# Mutating a minibinder against an NAD(P)-binding protein

The target was an NAD(P)-binding domain-containing protein from Dothideomycetidae.

Target sequence: MKIVIAGATGKIGGAALQRLLALPAVTSVIALSRRKIDVEHPKLTVAIIEDFLHYEPGVLEQLSGSEACIWSLGTPTGGRDVHMDYTMAAVKALKSSLKNGQQFRFVYVSGALVETDQSKTLWFMGDMRRMRGEVENAVVELGKDSKQWTSFFARPSLVTEGESVMRFVSSSYIPVATLGAALVDLAVVGGEQSVLNNGELRERGKSALKAA

Starting binder sequence: MSEIDKELFKILKALKKGAEELRETGKSSVDVTFKFNGKTQTLTLTAENADDKSIKKAITLLAMEMENSQFYA

A model of the two together, with the target as the first chain:
Amino acid sequence: MKIVIAGATGKIGGAALQRLLALPAVTSVIALSRRKIDVEHPKLTVAIIEDFLHYEPGVLEQLSGSEACIWSLGTPTGGRDVHMDYTMAAVKALKSSLKNGQQFRFVYVSGALVETDQSKTLWFMGDMRRMRGEVENAVVELGKDSKQWTSFFARPSLVTEGESVMRFVSSSYIPVATLGAALVDLAVVGGEQSVLNNGELRERGKSALKAA
Amino acid sequence: MSEIDKELFKILKALKKGAEELRETGKSSVDVTFKFNGKTQTLTLTAENADDKSIKKAITLLAMEMENSQFYA
């Protein structure tokens, strides 16, 4: 499989990248990045892009024949430019690069506080939470006109380095390695459920790590 | 004390002060403003969300978002 990844320089994207490179089923990984990635691997091609709003023809050629994308760019509280504008440009570029009859899975790293109902009154962080929900809605809308396109929205709660629970007042957390495994499993295997909460991501990631 | 902990403590104090104002004045709501990631945010406190449990939940969720920022590109 040929897989595209963005945000591989972050801890979530880095965990996904390491797993992609280790899986025999994954034969090629295209990492979209503004800068070099400190990883060298025969499967890995780094496509340097200076502007996530504009995809050069050479980059579009590198995307051709891709079967999935893991999109892990930006922080949970990042602005509309990173979450909406860059994501929409990427979806359009990936859709334009699909071959006839090729199924494609878009795995978007979202967050637990996302709110897709634009009419909902939220007592805190409402603008950010609704903006992130608007991104998910827009990805769904852009995907509806293609039978080849499937979207998955990963909504983790607290991400941790390991199985530590010391930072929590609740048990709702996911180790970054477990999250990376869940994202890769969605990209490589897929599923019937388009929105995955923290518990579902943790369960999927644990199962994927055990099967390896 | 981490910078995240210092920031969360300031937010907690502002929320508790707002909850006290709500109780003392009998207003239907009190707006509490604070900075989060360099941007001004506003929380509206009412009788339904100004209790200690709701305030603790808000702080926990804000702490979650601050901590998670370290894991993204």
């Amino acid at each position: 499989m040929k897989i595209v990844i963005a945000g591989a320089t972050g801890k979530i994207g880095g965990a996904a990248l390491q797993r992609l490179l280790a899986l025999p089923a994954v034969t090629s990984v295209i990492a979209l990045s503004r800068r070099k990635i400190d990883v060298e691997h025969p499967k890995l091609t780094v496509a340097i892009i200076e502007d996530f709003l504009h995809y050069e023809p050479g980059v579009l050629e590198q995307l051709s024949g891709s079967e999935a994308c893991i999109w892990s760019l930006g922080t949970p509280t990042g602005g509309r430019d990173v979450h909406m504008d860059y994501t929409m440009a990427a979806v359009k570029a990936l859709k334009s690069s699909l071959k006839n009859g090729q199924q494609f899975r878009f795995v978007y790293v979202s967050g637990a506080l996302v709110e897709t109902d634009q009419s909902k009154t939220l007592w805190f962080m409402g603008d950010m939470r609704r903006m992130r929900g608007e991104v998910e809605n827009a990805v769904v809308e852009l995907g509806k006109d293609s039978k080849q396109w499937t979207s998955f929205f990963a909504r983790p709660s607290l991400v941790t380095e390991g199985e530590s629970v010391m930072r929590f007042v609740s048990s709702s957390y996911i180790p970054v390695a477990t999250l990376g495994a869940a994202l890769v499993d969605l990209a490589v295997v897929g599923g019937e459920q388009s929105v995955l909460n923290n518990g579902e991501l943790r369960e999927r990631g644990k199962s994927a790590l055990k099967a390896a | 004390m981490s910078e995240i902990d210092k920031e969360l403590f300031k937010i907690l104090k502002a929320l508790k002060k707002g909850a006290e104002e709500l109780r003392e004045t009998g207003k239907s709501s009190v707006d509490v403003t604070f900075k989060f990631n360099g941007k001004t945010q506003t929380l509206t406190l009412t009788a339904e969300n100004a209790d200690d449990k709701s305030i603790k939940k808000a702080i926990t969720l804000l702490a979650m978002e601050m901590e998670n920022s370290q894991f993204y590109a």

Every structure and every effect described here came from computed predictions of the interface, not from measurement.

## Step 1: N49L, L61E, M64L, E65Q

The binder's loop residue N49 lay against target W123. On its second helix, L61, M64 and E65 all touched target L113, with L61 also reaching F124, and M64 reaching S157 and L158. Carrying these mutations, the predicted complex appeared less stable than the parent, here the starting design. No reliable pose emerged, though putting a charge against L113 and F124 was a plausible cost.

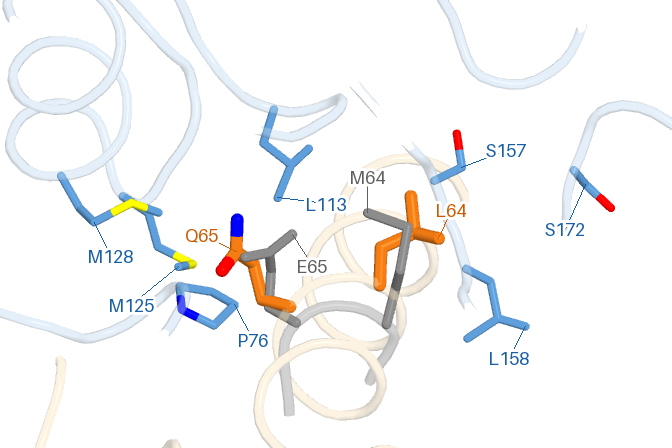
E65Q and M64L near target L113, M125 and L158, with old side chains gray, new ones orange and target residues blue. Only one of the repeated predictions is pictured each time, with dashes for its possible hydrogen bonds; the description keeps to bonds found in a majority of the models.

## Step 2: N68A, A73S

N68, on helix 2, hydrogen-bonded to the target backbone at S157 and V159, while the terminal A73 touched target G7. With both mutated, predicted binding suffered. The binder could not be placed with confidence; losing the asparagine's hydrogen bonds may have mattered in this parent.

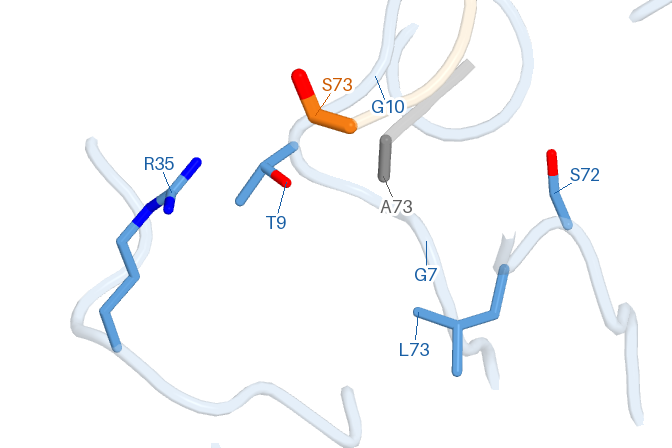
A73S near target G7, T9 and S72.

## Step 3: T42M

T42, on the binder's second strand, had no lasting contact with the target. The T42M variant was predicted to bind neither more nor less strongly than the parent. Methionine found no steady partner either, which probably explains the indifference.

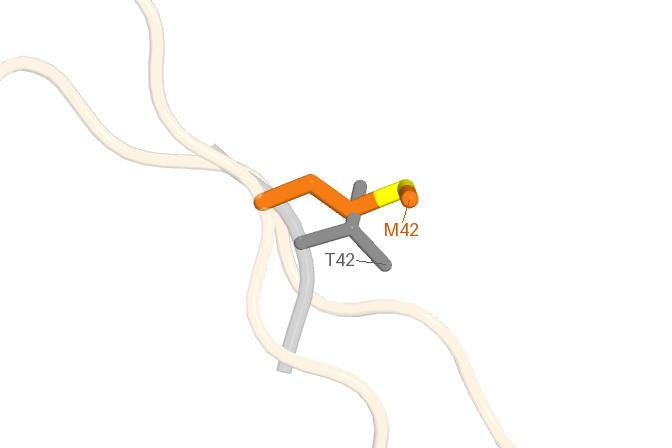
T42M, with no target residue close enough to draw.

## Step 4: E65A

E65 rested against target L113. With alanine there, the modelled complex appeared about as stable as the parent, which was retained. A65 only grazed target P76, T77 and M125, while contacts elsewhere came and went. The carboxylate apparently contributed little overall.

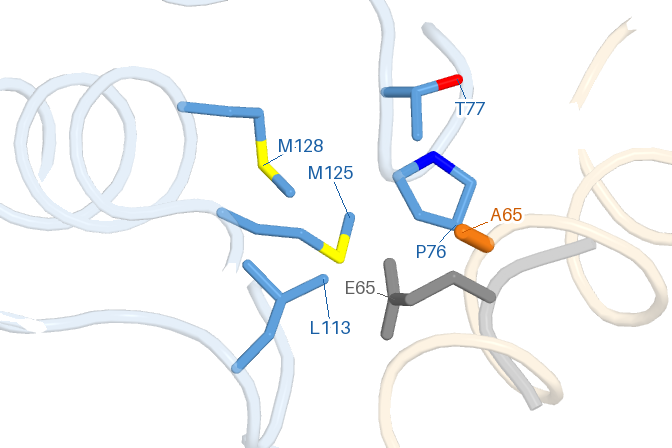
E65A near target P76, T77, L113 and M125.

## Step 5: S54N, E67Q

On helix 2, S54 brushed target W123, and E67 formed a salt bridge with target R167. Predicted binding improved with this pair, and the variant became the parent.

N54 lay against W123 and hydrogen-bonded to it, while Q67 traded the salt bridge for a hydrogen bond to the target's V159 backbone. The pose shifted: binder D5, K57 and L61 picked up target M166, L113 and R129, respectively, and binder F36 and N37 left target T77. Either new amide, or the reseating itself, could have brought the gain.

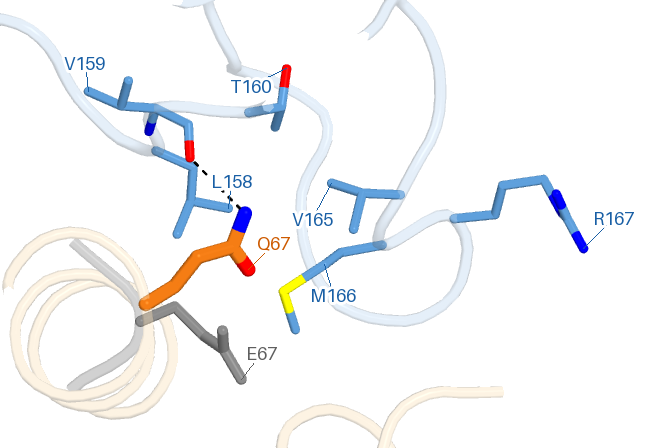
E67Q near target V159 and R167.

## Step 6: L61Y

L61 now sat among target L113, F124, M125 and R129. The L61Y variant was the stronger predicted binder and was carried forward. Tyrosine kept the same partners, and binder K57 gained target F124. The larger ring probably filled this mostly nonpolar patch better, with a hydroxyl tolerable near arginine.

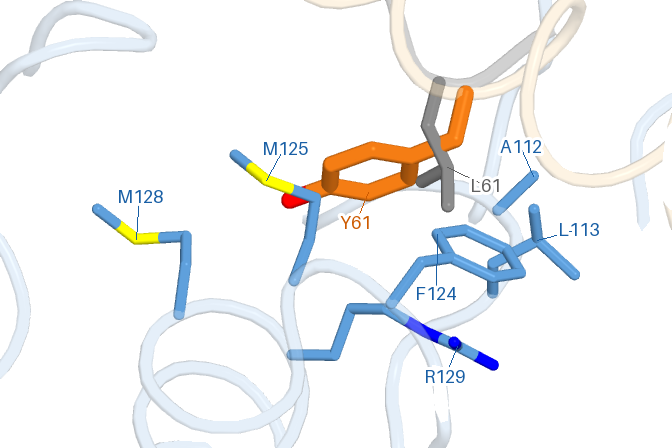
L61Y among target L113, F124, M125 and R129.

## Step 7: A14L

A14, on helix 1, made no persistent target contact. Carrying A14L, the computed complex appeared about as stable as the parent, and the mutation was not kept. Leucine likewise stayed off the target, so its extra bulk presumably had nothing to offer the interface.

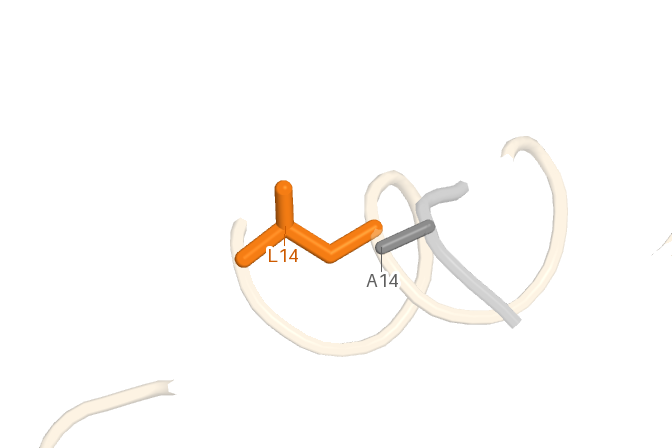
A14L, with no target residue within drawing range.

## Step 8: F9E, T60I, Y61E, F71H

F9, on helix 1, touched target F168, T60 hydrogen-bonded to the target's V169 backbone, and Y61 occupied the target's L113/F124 patch. F71, ending helix 2, nestled among target K11, I12, V159, T160, E161 and V176, with backbone hydrogen bonds to K11 and I12. With all four mutated, predicted binding suffered badly.

There was no trustworthy pose to inspect. Replacing aromatic packing residues with charged or polar ones was the likely problem, but no single mutation could be blamed.

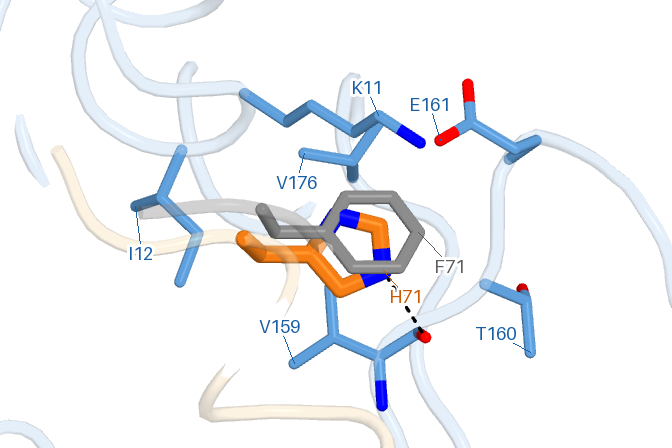
F71H among target K11, I12, V159 and V176.

## Step 9: N49T, Q70E

N49 leaned on target W123, and Q70, on helix 2, skimmed target K11. This variant was predicted to bind more weakly than the parent. T49 still met W123, and E70 remained at the fringe of K11 without forming a salt bridge. The contacts did not explain the loss.

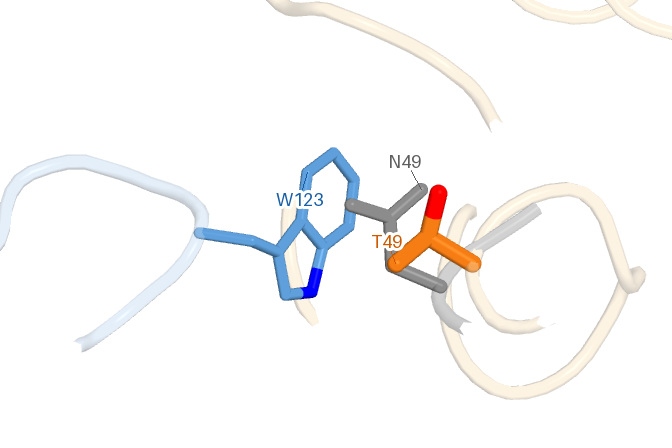
N49T beside target W123.

## Step 10: N49T

Here only N49, the loop residue against target W123, was changed. With N49T alone, the modelled complex appeared less stable than the parent, so Q70E was not needed for a loss. T49 kept the tryptophan contact; elsewhere, binder F36 gained target M125 and binder I59 lost target V169. A beta-branched residue may have suited this loop less well.

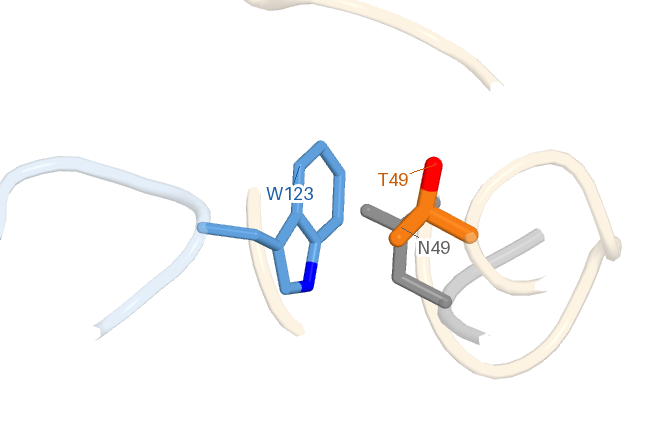
The single mutation N49T beside target W123.

## Step 11: Y61E, E65Q

Y61 spanned target L113, F124, M125 and R129, while E65 now touched target P76. On mutating both, predicted binding fell sharply. E61 kept only L113 and F124, and Q65 moved to target M125. Since alanine had been tolerated at 65 in an earlier parent, the likelier cause was a carboxylate replacing the ring against nonpolar side chains.

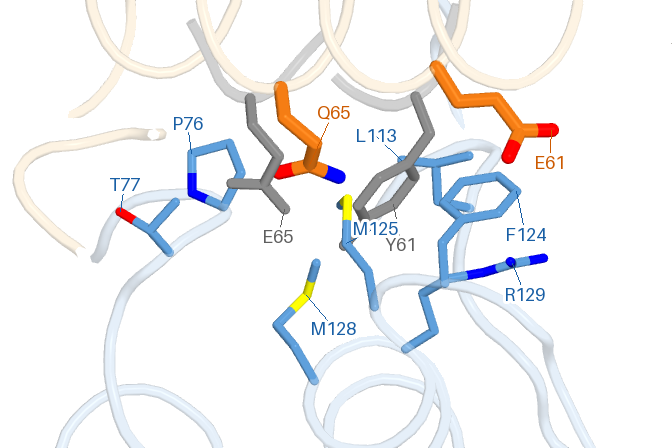
Y61E and E65Q near target P76, L113, F124 and M125.

## Step 12: M1R, L8Q, L45S, Y61F

The binder's M1 grazed target F168, L8 on helix 1 touched target M166, L45 on strand 2 met target W123, and Y61 held its usual patch. The resulting variant was by far a weaker predicted binder than the parent.

R1, Q8 and S45 made no steady contacts, whereas F61 kept the tyrosine's partners and added target M128. That pointed toward the lost leucine packing, although a cost from removing the hydroxyl could not be excluded.

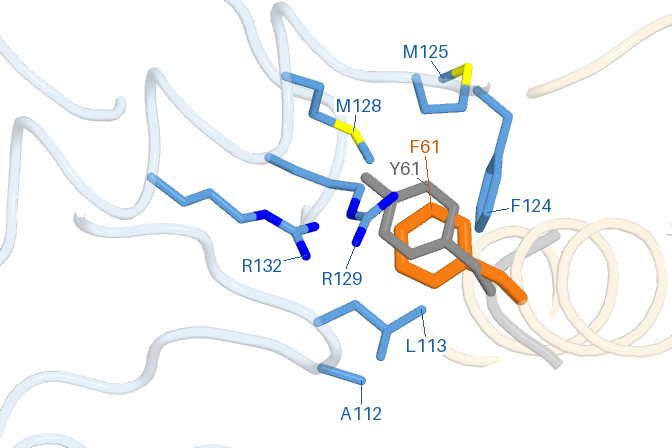
Y61F among target L113, F124, M125, M128 and R129.

## Step 13: K56L, Y61A, M64E, A73S

On helix 2, K56 brushed target V169, Y61 covered the target's L113/F124 patch, and M64 lay on target A112, S157 and L158. A73 touched target G7. Carrying these mutations, the predicted complex appeared far less stable than the parent. Its pose was uncertain, but removing the ring and adding a charge one turn away probably undermined the helix's nonpolar face.

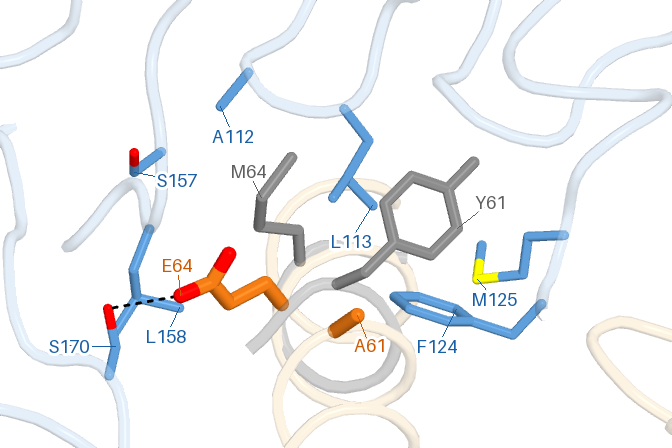
M64E and Y61A near target A112, L113, F124 and L158.

## Step 14: T60I, E65I, N68A, A73S

T60 hydrogen-bonded to the target backbone at V169, as N68 did at S157 and V159. E65 touched target P76, and A73 target G7. With these four mutations, predicted binding improved, and the variant became the parent.

I60 settled against target V169 and S172, I65 against T77, and A68 against P76. Binder S73 kept G7 and added a hydrogen bond to the target's S72 backbone. Nonpolar packing seemingly made up for the lost hydrogen bonds. N68A and A73S together had hurt in step 2, so their effect probably depended on the isoleucines or the changed parent.

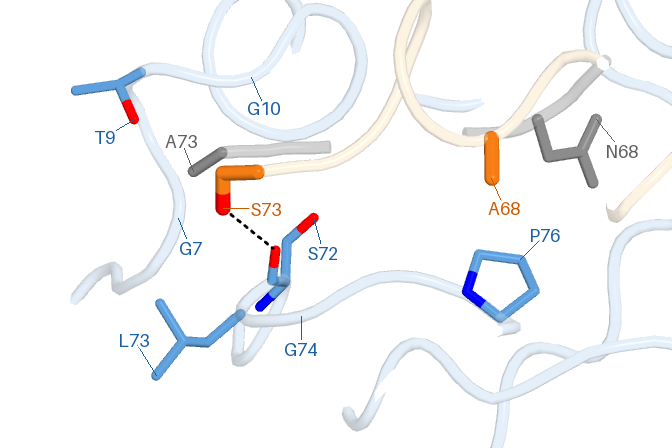
A73S and N68A near target G7, S72 and P76.

## Step 15: M64T, A68V

M64 contacted target A112 and S157, and A68 sat against target P76. The double mutant was expected to bind more weakly than the parent. T64 retained only S157, while V68 spread across target T75, P76 and T77. Binder F71 lost its backbone hydrogen bonds to target K11 and I12, along with its packing against I12. Shorter reach at 64 or added bulk at 68 may have displaced the end of the helix.

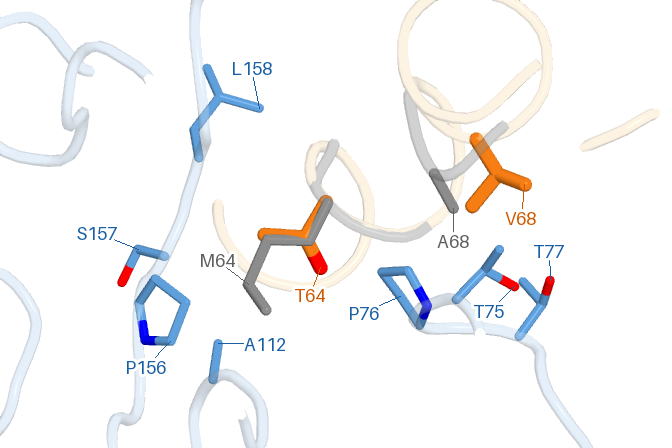
M64T and A68V near target T75, P76, A112 and S157.

## What the target wants from a binder

The best design came from step 14. It carried S54N, T60I, L61Y, E65I, E67Q, N68A and A73S, and was predicted to bind far better than the start, with a confidently modelled interface.

Final binder sequence: MSEIDKELFKILKALKKGAEELRETGKSSVDVTFKFNGKTQTLTLTAENADDKNIKKAIIYLAMIMQASQFYS

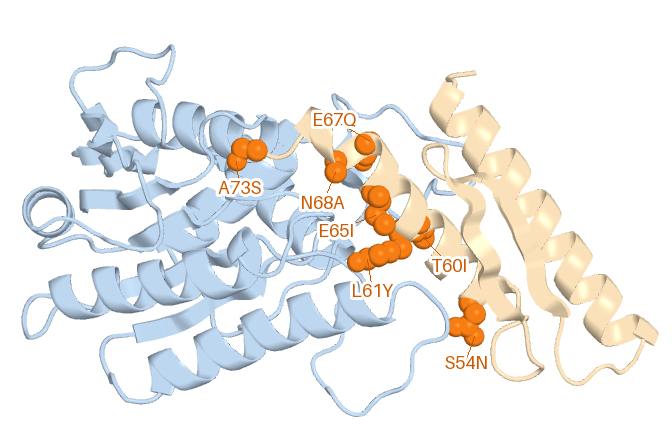
The whole final complex, with the target pale blue, the binder pale orange and side chains that differ from the start as orange spheres.

The predictions favored a largely nonpolar face on helix 2: tyrosine at 61 against target L113, F124, M125 and R129, methionine at 64, and, as a set, isoleucines at 60 and 65, a small alanine at 68 and serine at 73. They also favored the amide pair N54 and Q67.

Around that helix, binder L43, L45, N49 and A58 gathered on target W123, while binder L8, F9 and L12 covered target F168. Binder F71 and Y72 held the far end against target I12. These contacts suggested keeping hydrophobic side chains around the target's aromatics and rings at 71 and 72, though most were never tested singly.

The predictions disfavored threonine at 49, and combinations that put glutamate or alanine at 61, made the contacting leucines or phenylalanines polar, or paired a shorter residue at 64 with a bulkier one at 68. Mutations away from the interface brought no predicted gain.